# Mutational analysis of a minibinder against a Bacillales minor capsid protein

## The starting interface

The starting design was a 74-residue minibinder that lay against a minor capsid protein from Bacillales, mainly through its helix 3. No binder described here was made or assayed: all structures and binding effects were computed.

Target sequence: MSRLKPIPKKLLIHTVKYEEYLGSSRNGDIYADEITVNHVLIHPSFQVKRTIMGDDRQIKAVIFIDHKHSKPFAEMKPKSKVHFKGKDWIVNACAPIYAFSTTPHHYEVELI

Starting binder sequence: QELLEVILNLGENYRDGKISPRLVEALMEVIKEGRDFTPSEVRYIFKWMAIRLSYNPDMSEEEIKKEMKSLVED

Folding the sequences together gives this model.
Amino acid sequence: MSRLKPIPKKLLIHTVKYEEYLGSSRNGDIYADEITVNHVLIHPSFQVKRTIMGDDRQIKAVIFIDHKHSKPFAEMKPKSKVHFKGKDWIVNACAPIYAFSTTPHHYEVELI
Amino acid sequence: QELLEVILNLGENYRDGKISPRLVEALMEVIKEGRDFTPSEVRYIFKWMAIRLSYNPDMSEEEIKKEMKSLVED
Repeated sequence: MSRLKPIPKKLLIHTVKYEEYLGSSRNGDIYADEITVNHVLIHPSFQVKRTIMGDDRQIKAVIFIDHKHSKPFAEMKPKSKVHFKGKDWIVNACAPIYAFSTTPHHYEVELI
Repeated sequence: QELLEVILNLGENYRDGKISPRLVEALMEVIKEGRDFTPSEVRYIFKWMAIRLSYNPDMSEEEIKKEMKSLVED
């Protein structure tokens, strides 16, 4: 069993809005209704990598979603939209961090 | 040992040179207290305490060590 305690709640100071990517159509991309994700941390990143947009871009931020404190606790899908402080981002990838457990300890979500 | 090398490498690679030495020293004291930590636990502690201290630079060394211990179960 993992001995890692949850990400400290005092660091999970952000609330974001999330629209899950459902697919594309001839009239553009289709998104689910917007939901609110509470008690996360959005933290800046300077990493550059090849993204789902097919080019090299800076990963602008990472969202940390904690199994105990974040509500809801769910992964974010690639191509989905995240809204925070009047800015919009696209989800590049979502990595589950298991910490030697069968269920994720937290998610690390890359935003471009 | 391996943990010492991990801690020193984490400190050298951390961008904020004002908080990195404090984290390295505190974490070395924590592992010397005889607890059996893994490298991944040490990296987890350093990462989150670096973030914690960046938002709260006035934390005392005793508060830092206490919170480091609290990130991992006994």

On helix 3, binder W48 rested on the target's hydrophobic I7, L11, L41 and F64, while Y44 hydrogen-bonded to the backbone of target K5 and I7. Binder L71 and E73 paired backbone to backbone with the target's N-terminal segment. Salt bridges joined binder E41, K47 and E67 to target R3, E108 and K10, respectively.

All mutations were in the binder. Each variant was built on and compared with the incumbent, the best design up to that point.

## Along the target's N-terminal segment

F37L changed a loop residue with no consistent target contact. The variant was far inferior by the score and could not be placed reliably on the target. Contacts did not explain this, although F37 may have supported the binder's own fold.

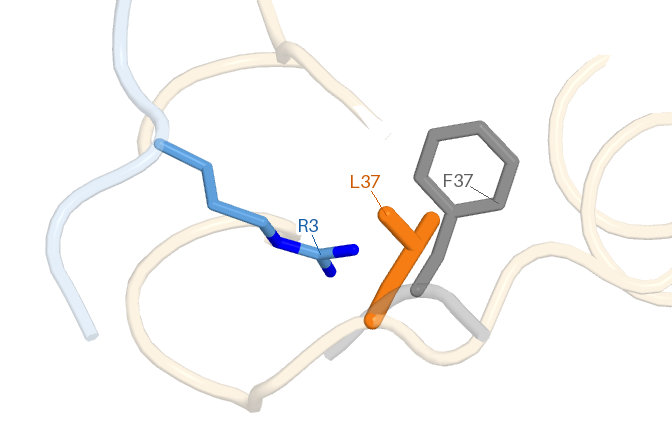
F37L near target R3, with the old side chain in gray, the new one in orange and target residues in blue. Each close-up shows one of several predicted models, with close polar atoms joined by dashes; only those that persist from model to model count as bonds in the text.

L71F/V72A/E73A altered the binder's C-terminal stretch, where L71 lay against target P8, V72 against R3, and E73 against R3 and K5. The calculation strongly disfavored it and gave no dependable binding geometry. Reshaping these side chains may have unsettled the backbone pairing, but no single mutation could be blamed.

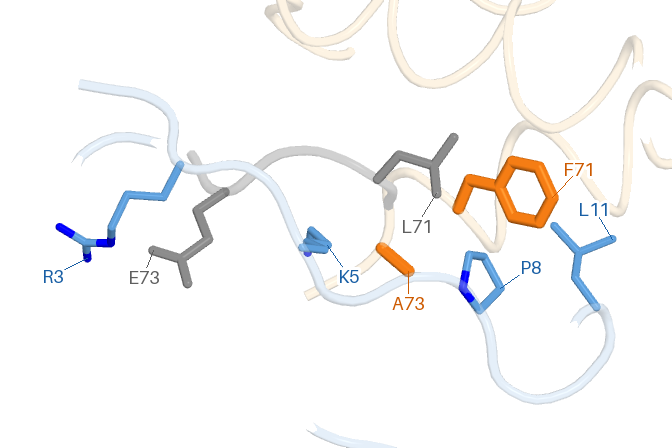
L71F and E73A with target R3, K5, P8 and L11.

E41W replaced the glutamate that paired with target R3 and touched L4. Predicted binding was much weaker, and the docking was uncertain. A bulky, neutral indole probably fitted poorly beside this basic segment.

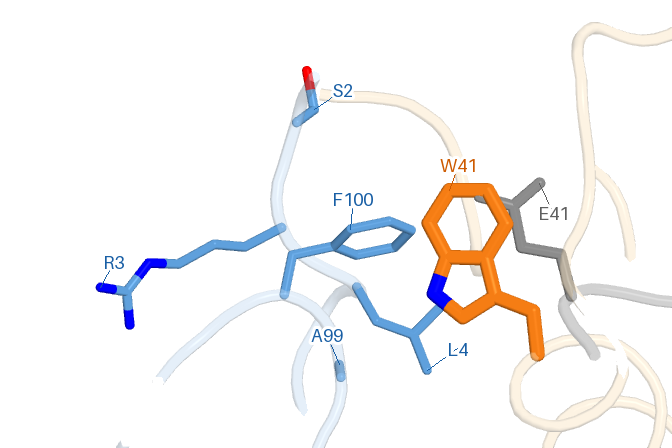
E41W with target S2, R3, L4, A99 and F100.

E41W/R52D/L71F combined that tryptophan with changes at R52, which touched target L11 near the like-charged K10, and at L71, beside target P8. It was heavily disfavored, with no trustworthy complex. E41W alone had been similarly damaging, so little could be learned about the other two mutations.

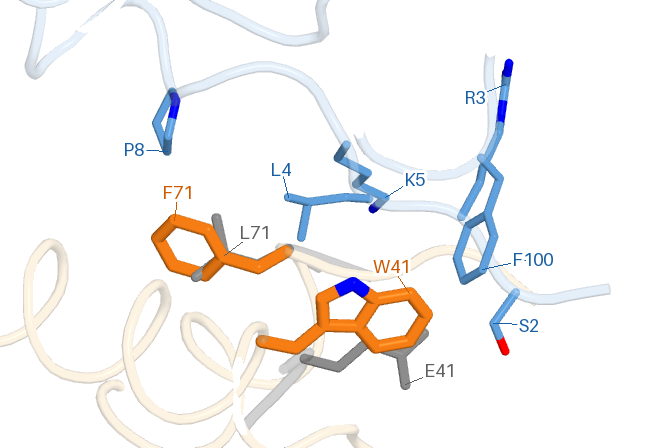
L71F and E41W with target R3, L4, K5 and P8.

## Around target K10

R52K exchanged the arginine beside target K10 and L11 for another basic residue. By the score it was far inferior, and its position on the target was unresolved. Lysine would have preserved any repulsion from K10, though that did not explain why it fared so much worse than arginine.

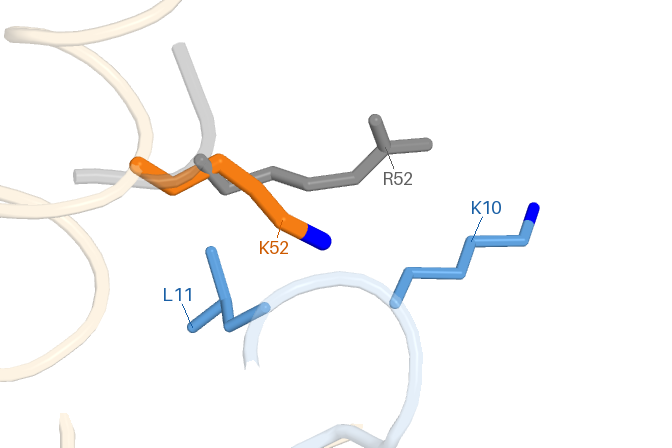
R52K with target K10 and L11.

E67Q neutralized the helix 4 partner of target K10. This variant was predicted to bind much more weakly and had no reliable placement. Because glutamine is nearly the same size as glutamate, the lost charge was the likely cause.

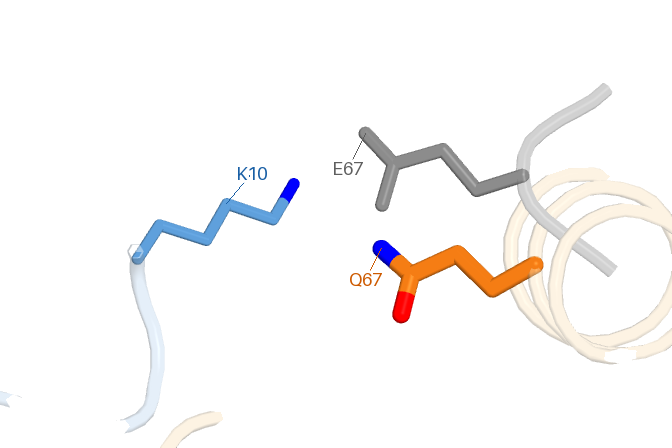
E67Q with target K10.

## Helix 3 and the binder's C-terminal stretch

F37E/Y44Q/V72D changed the noncontacting F37, the valine against target R3, and the tyrosine that touched target L4 and H105 and bonded to the K5 and I7 backbone. The calculation strongly disfavored the set and yielded no credible complex. Three hydrophobic or aromatic side chains had become polar together, and their effects could not be separated.

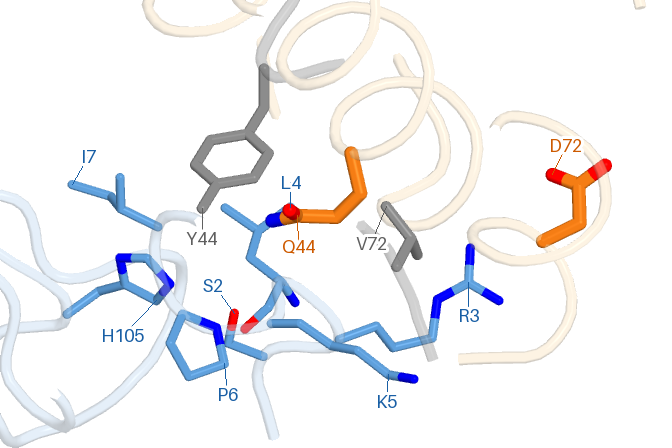
Y44Q and V72D, overlaid on the incumbent's pose, with target R3, L4, K5, I7 and H105.

L71E placed an acid where leucine had covered target P8. It proved far inferior by the score, with an uncertain binding mode. The backbone bond to target K5 did not require leucine, so a charge against the nonpolar proline ring was the more plausible problem.

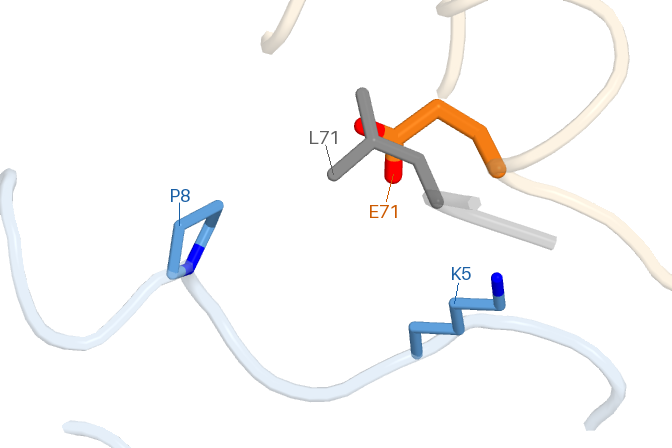
L71E with target K5 and P8.

R35K/Y44M/W48F altered a basic residue near target R3, the tyrosine bonded to the target backbone, and the tryptophan on the hydrophobic patch. Much weaker binding was predicted, and no dependable arrangement emerged. Losing the tyrosine hydroxyl and shrinking the tryptophan could both have contributed. The starting design remained the incumbent.

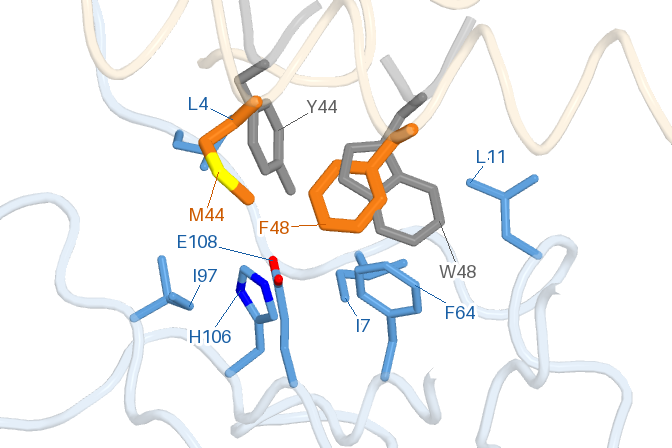
Y44M and W48F with target L4, I7, L11 and F64.

## The surface around target L11 and H43

R52T put a short, neutral side chain in place of the arginine that touched target L11 near K10. The variant was superior by the score and became the incumbent. T52 only grazed L11, so the gain probably came from relieving repulsion with K10, which lysine could not have done. The earlier aspartate had also removed the positive charge, but was confounded by E41W and L71F.

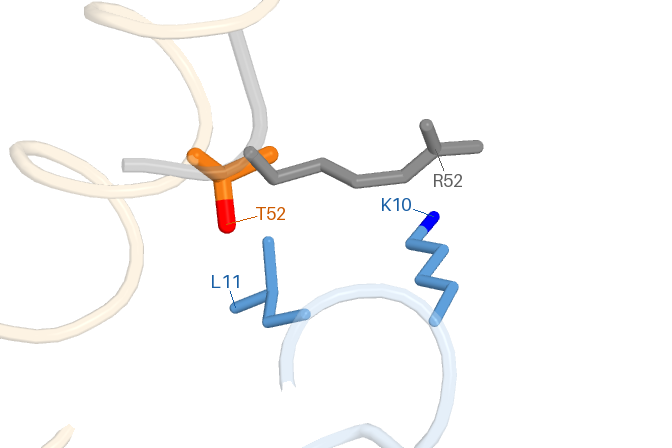
R52T with target K10 and L11.

I7V/S54E/Y55M changed binder I7, away from the interface, S54, which brushed target H43, and Y55, which lay on target L41 and H43 and hydrogen-bonded to the histidine. The calculation showed no clear preference, and the set was not retained. E54 took over the bond to H43, M55 lay against target L11 and I13, and binder I51 reached L41. These gains may simply have offset the loss of tyrosine.

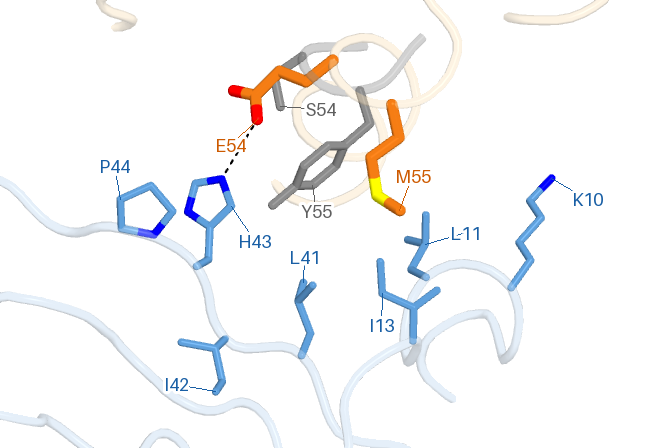
Y55M and S54E with target L11, I13, L41 and H43.

S40Q/K69L/E73D involved S40, against target F100, the noncontacting K69, and E73, alongside target R3 and K5. Predicted binding was essentially unchanged, so the incumbent stood. D73 kept the backbone pairing and added a salt bridge to K5, while Q40 only skimmed target L4, A99 and F100. Binder I51 gained target L41 but Y55 lost H43, suggesting another even exchange.

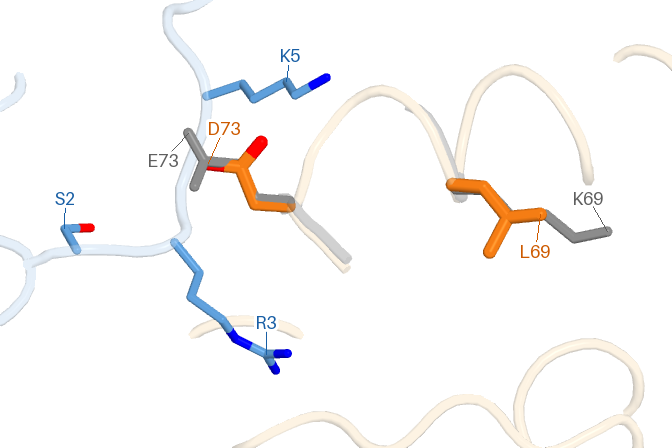
E73D and K69L with target S2, R3 and K5.

Y55R replaced the aromatic ring on target L41 and H43 with a basic side chain. It was predicted to bind more weakly. R55 hydrogen-bonded to the backbone of target L11 but gave up the tyrosine's contacts. This largely nonpolar surface apparently accommodated tyrosine or methionine better than a positive charge.

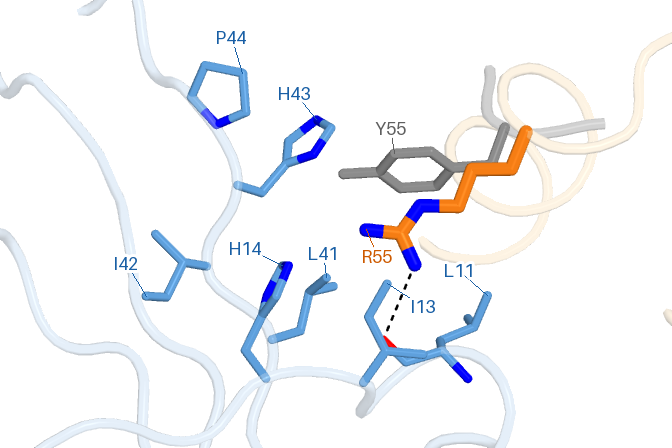
Y55R with target L11, I13, L41 and H43.

## Either side of target L4

Y44M, now on its own, removed the ring against target L4 and H105 and the hydrogen bonds to the K5 and I7 backbone. The calculation strongly disfavored it. M44 kept only L4, binder W48 lost target L41, and Y55 lost H43. New contacts from binder I51 to target L41 and from S70 to K5 did not compensate. The tyrosine probably anchored helix 3, consistent with both earlier variants that replaced it.

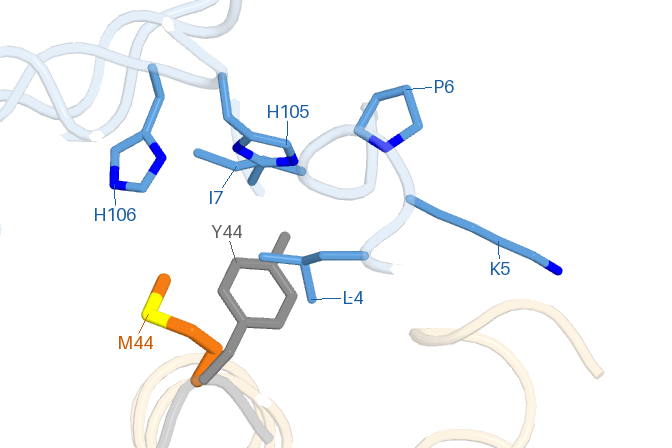
Y44M with target L4, K5, I7 and H105.

V72L enlarged the residue lying against target R3. The result was far inferior by the score. L72 touched both R3 and L4, and binder S70 gained a backbone bond with target K5, but binder E41 lost L4. The leucine may have crowded E41, although the contacts hardly accounted for so large a drop.

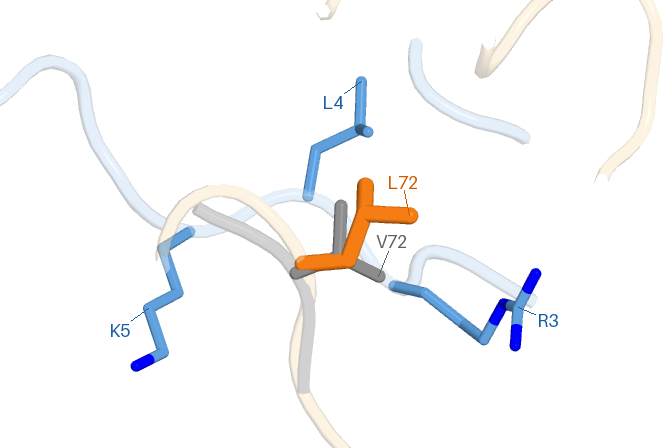
V72L with target R3, L4 and K5.

## The length of helix 3

S40Q/S54E/Y55M brought together previously tried mutations at the serines beside target F100 and H43 and the tyrosine on L41 and H43. This variant was predicted to bind more tightly and became the incumbent. Q40 hydrogen-bonded to target S2 and the Y98 backbone and lay against L4. E54 bonded to H43, M55 touched L11, and binder I51 gained L41.

Binder E41 traded its salt bridge for a bond to the target R3 backbone and contact with S2, while D36 and V72 lost their contacts with R3. Each mutation had appeared in a set with no net effect, so none could be credited alone. Securing both ends of the helix together may have mattered.

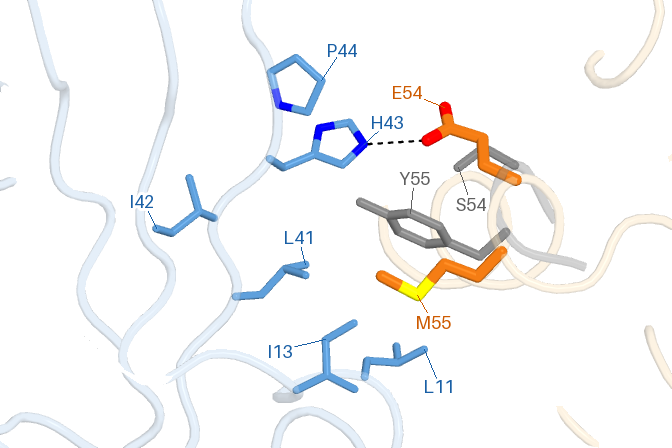
Y55M and S54E with target L11, I13, L41 and H43.

Y14S/W48M/N56E changed two loop residues without steady target contacts, along with the tryptophan on target I7, L11, L41 and F64. It was comparable by the score and was not adopted. M48 kept only I7 and F64, but E56 formed a salt bridge with target K10, and binder Y44 added contacts with P6, I7 and H106. These may have made up for the smaller side chain at 48.

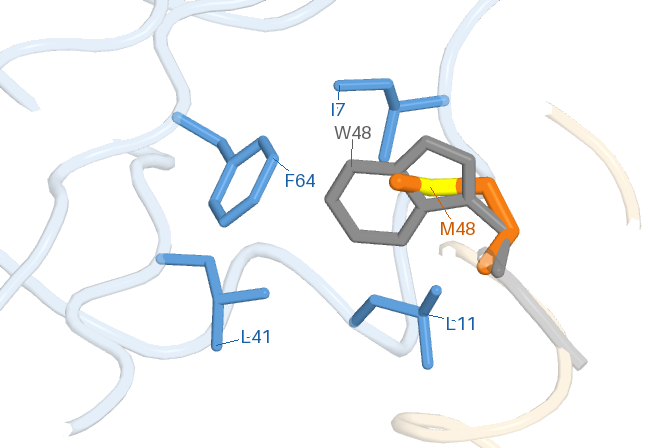
W48M with target I7, L11, L41 and F64.

N56E alone introduced an acid at that previously noncontacting loop position. The calculation neither favored nor disfavored it, and the incumbent was kept. E56 again paired with target K10. Binder D36 and E41 regained their earlier bonds to target R3, while E41 lost S2 and the R3 backbone, and binder R15 lost target F46. With binder E67 already serving K10, another acid probably added little.

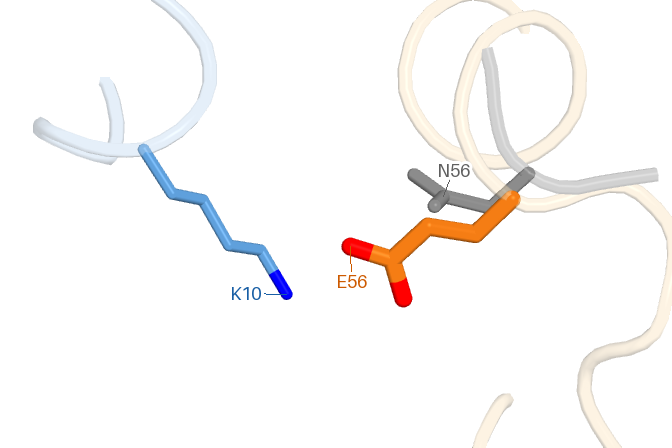
N56E with target K10.

## The complete interface

The best design carried S40Q/R52T/S54E/Y55M. It was predicted to bind far more tightly than the starting design, and its interface was modelled with confidence.

Final binder sequence: QELLEVILNLGENYRDGKISPRLVEALMEVIKEGRDFTPQEVRYIFKWMAITLEMNPDMSEEEIKKEMKSLVED

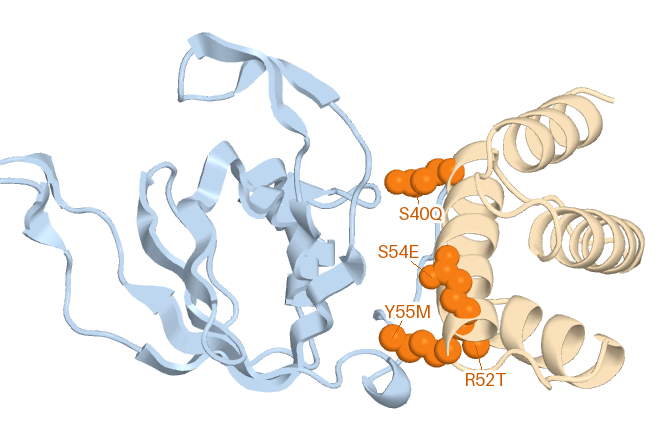
The final complex, with the target in pale blue, the binder in pale orange and side chains that differ from the start as orange spheres.

The predictions favored a binder that gripped the target's N-terminal segment while covering the neighboring hydrophobic patch. The grip relied on tyrosine at binder position 44, glutamate at 41, leucine at 71 against target P8, and a compact valine at 72. The patch was covered by nonpolar side chains at 48, 51 and 55, with methionine tolerated in place of W48 in one combination. Glutamine at 40, glutamate at 54 and methionine at 55 were favored as a group.

Near target K10, the predictions favored an acid at binder position 67 and a small, neutral residue at 52. They argued against positive charge at 52 or 55, an acid at 71, extra bulk at 41 or 72, and replacing Y44 or the seemingly uninvolved F37. Additional salt bridges to target K5 or K10 brought no clear predicted gain.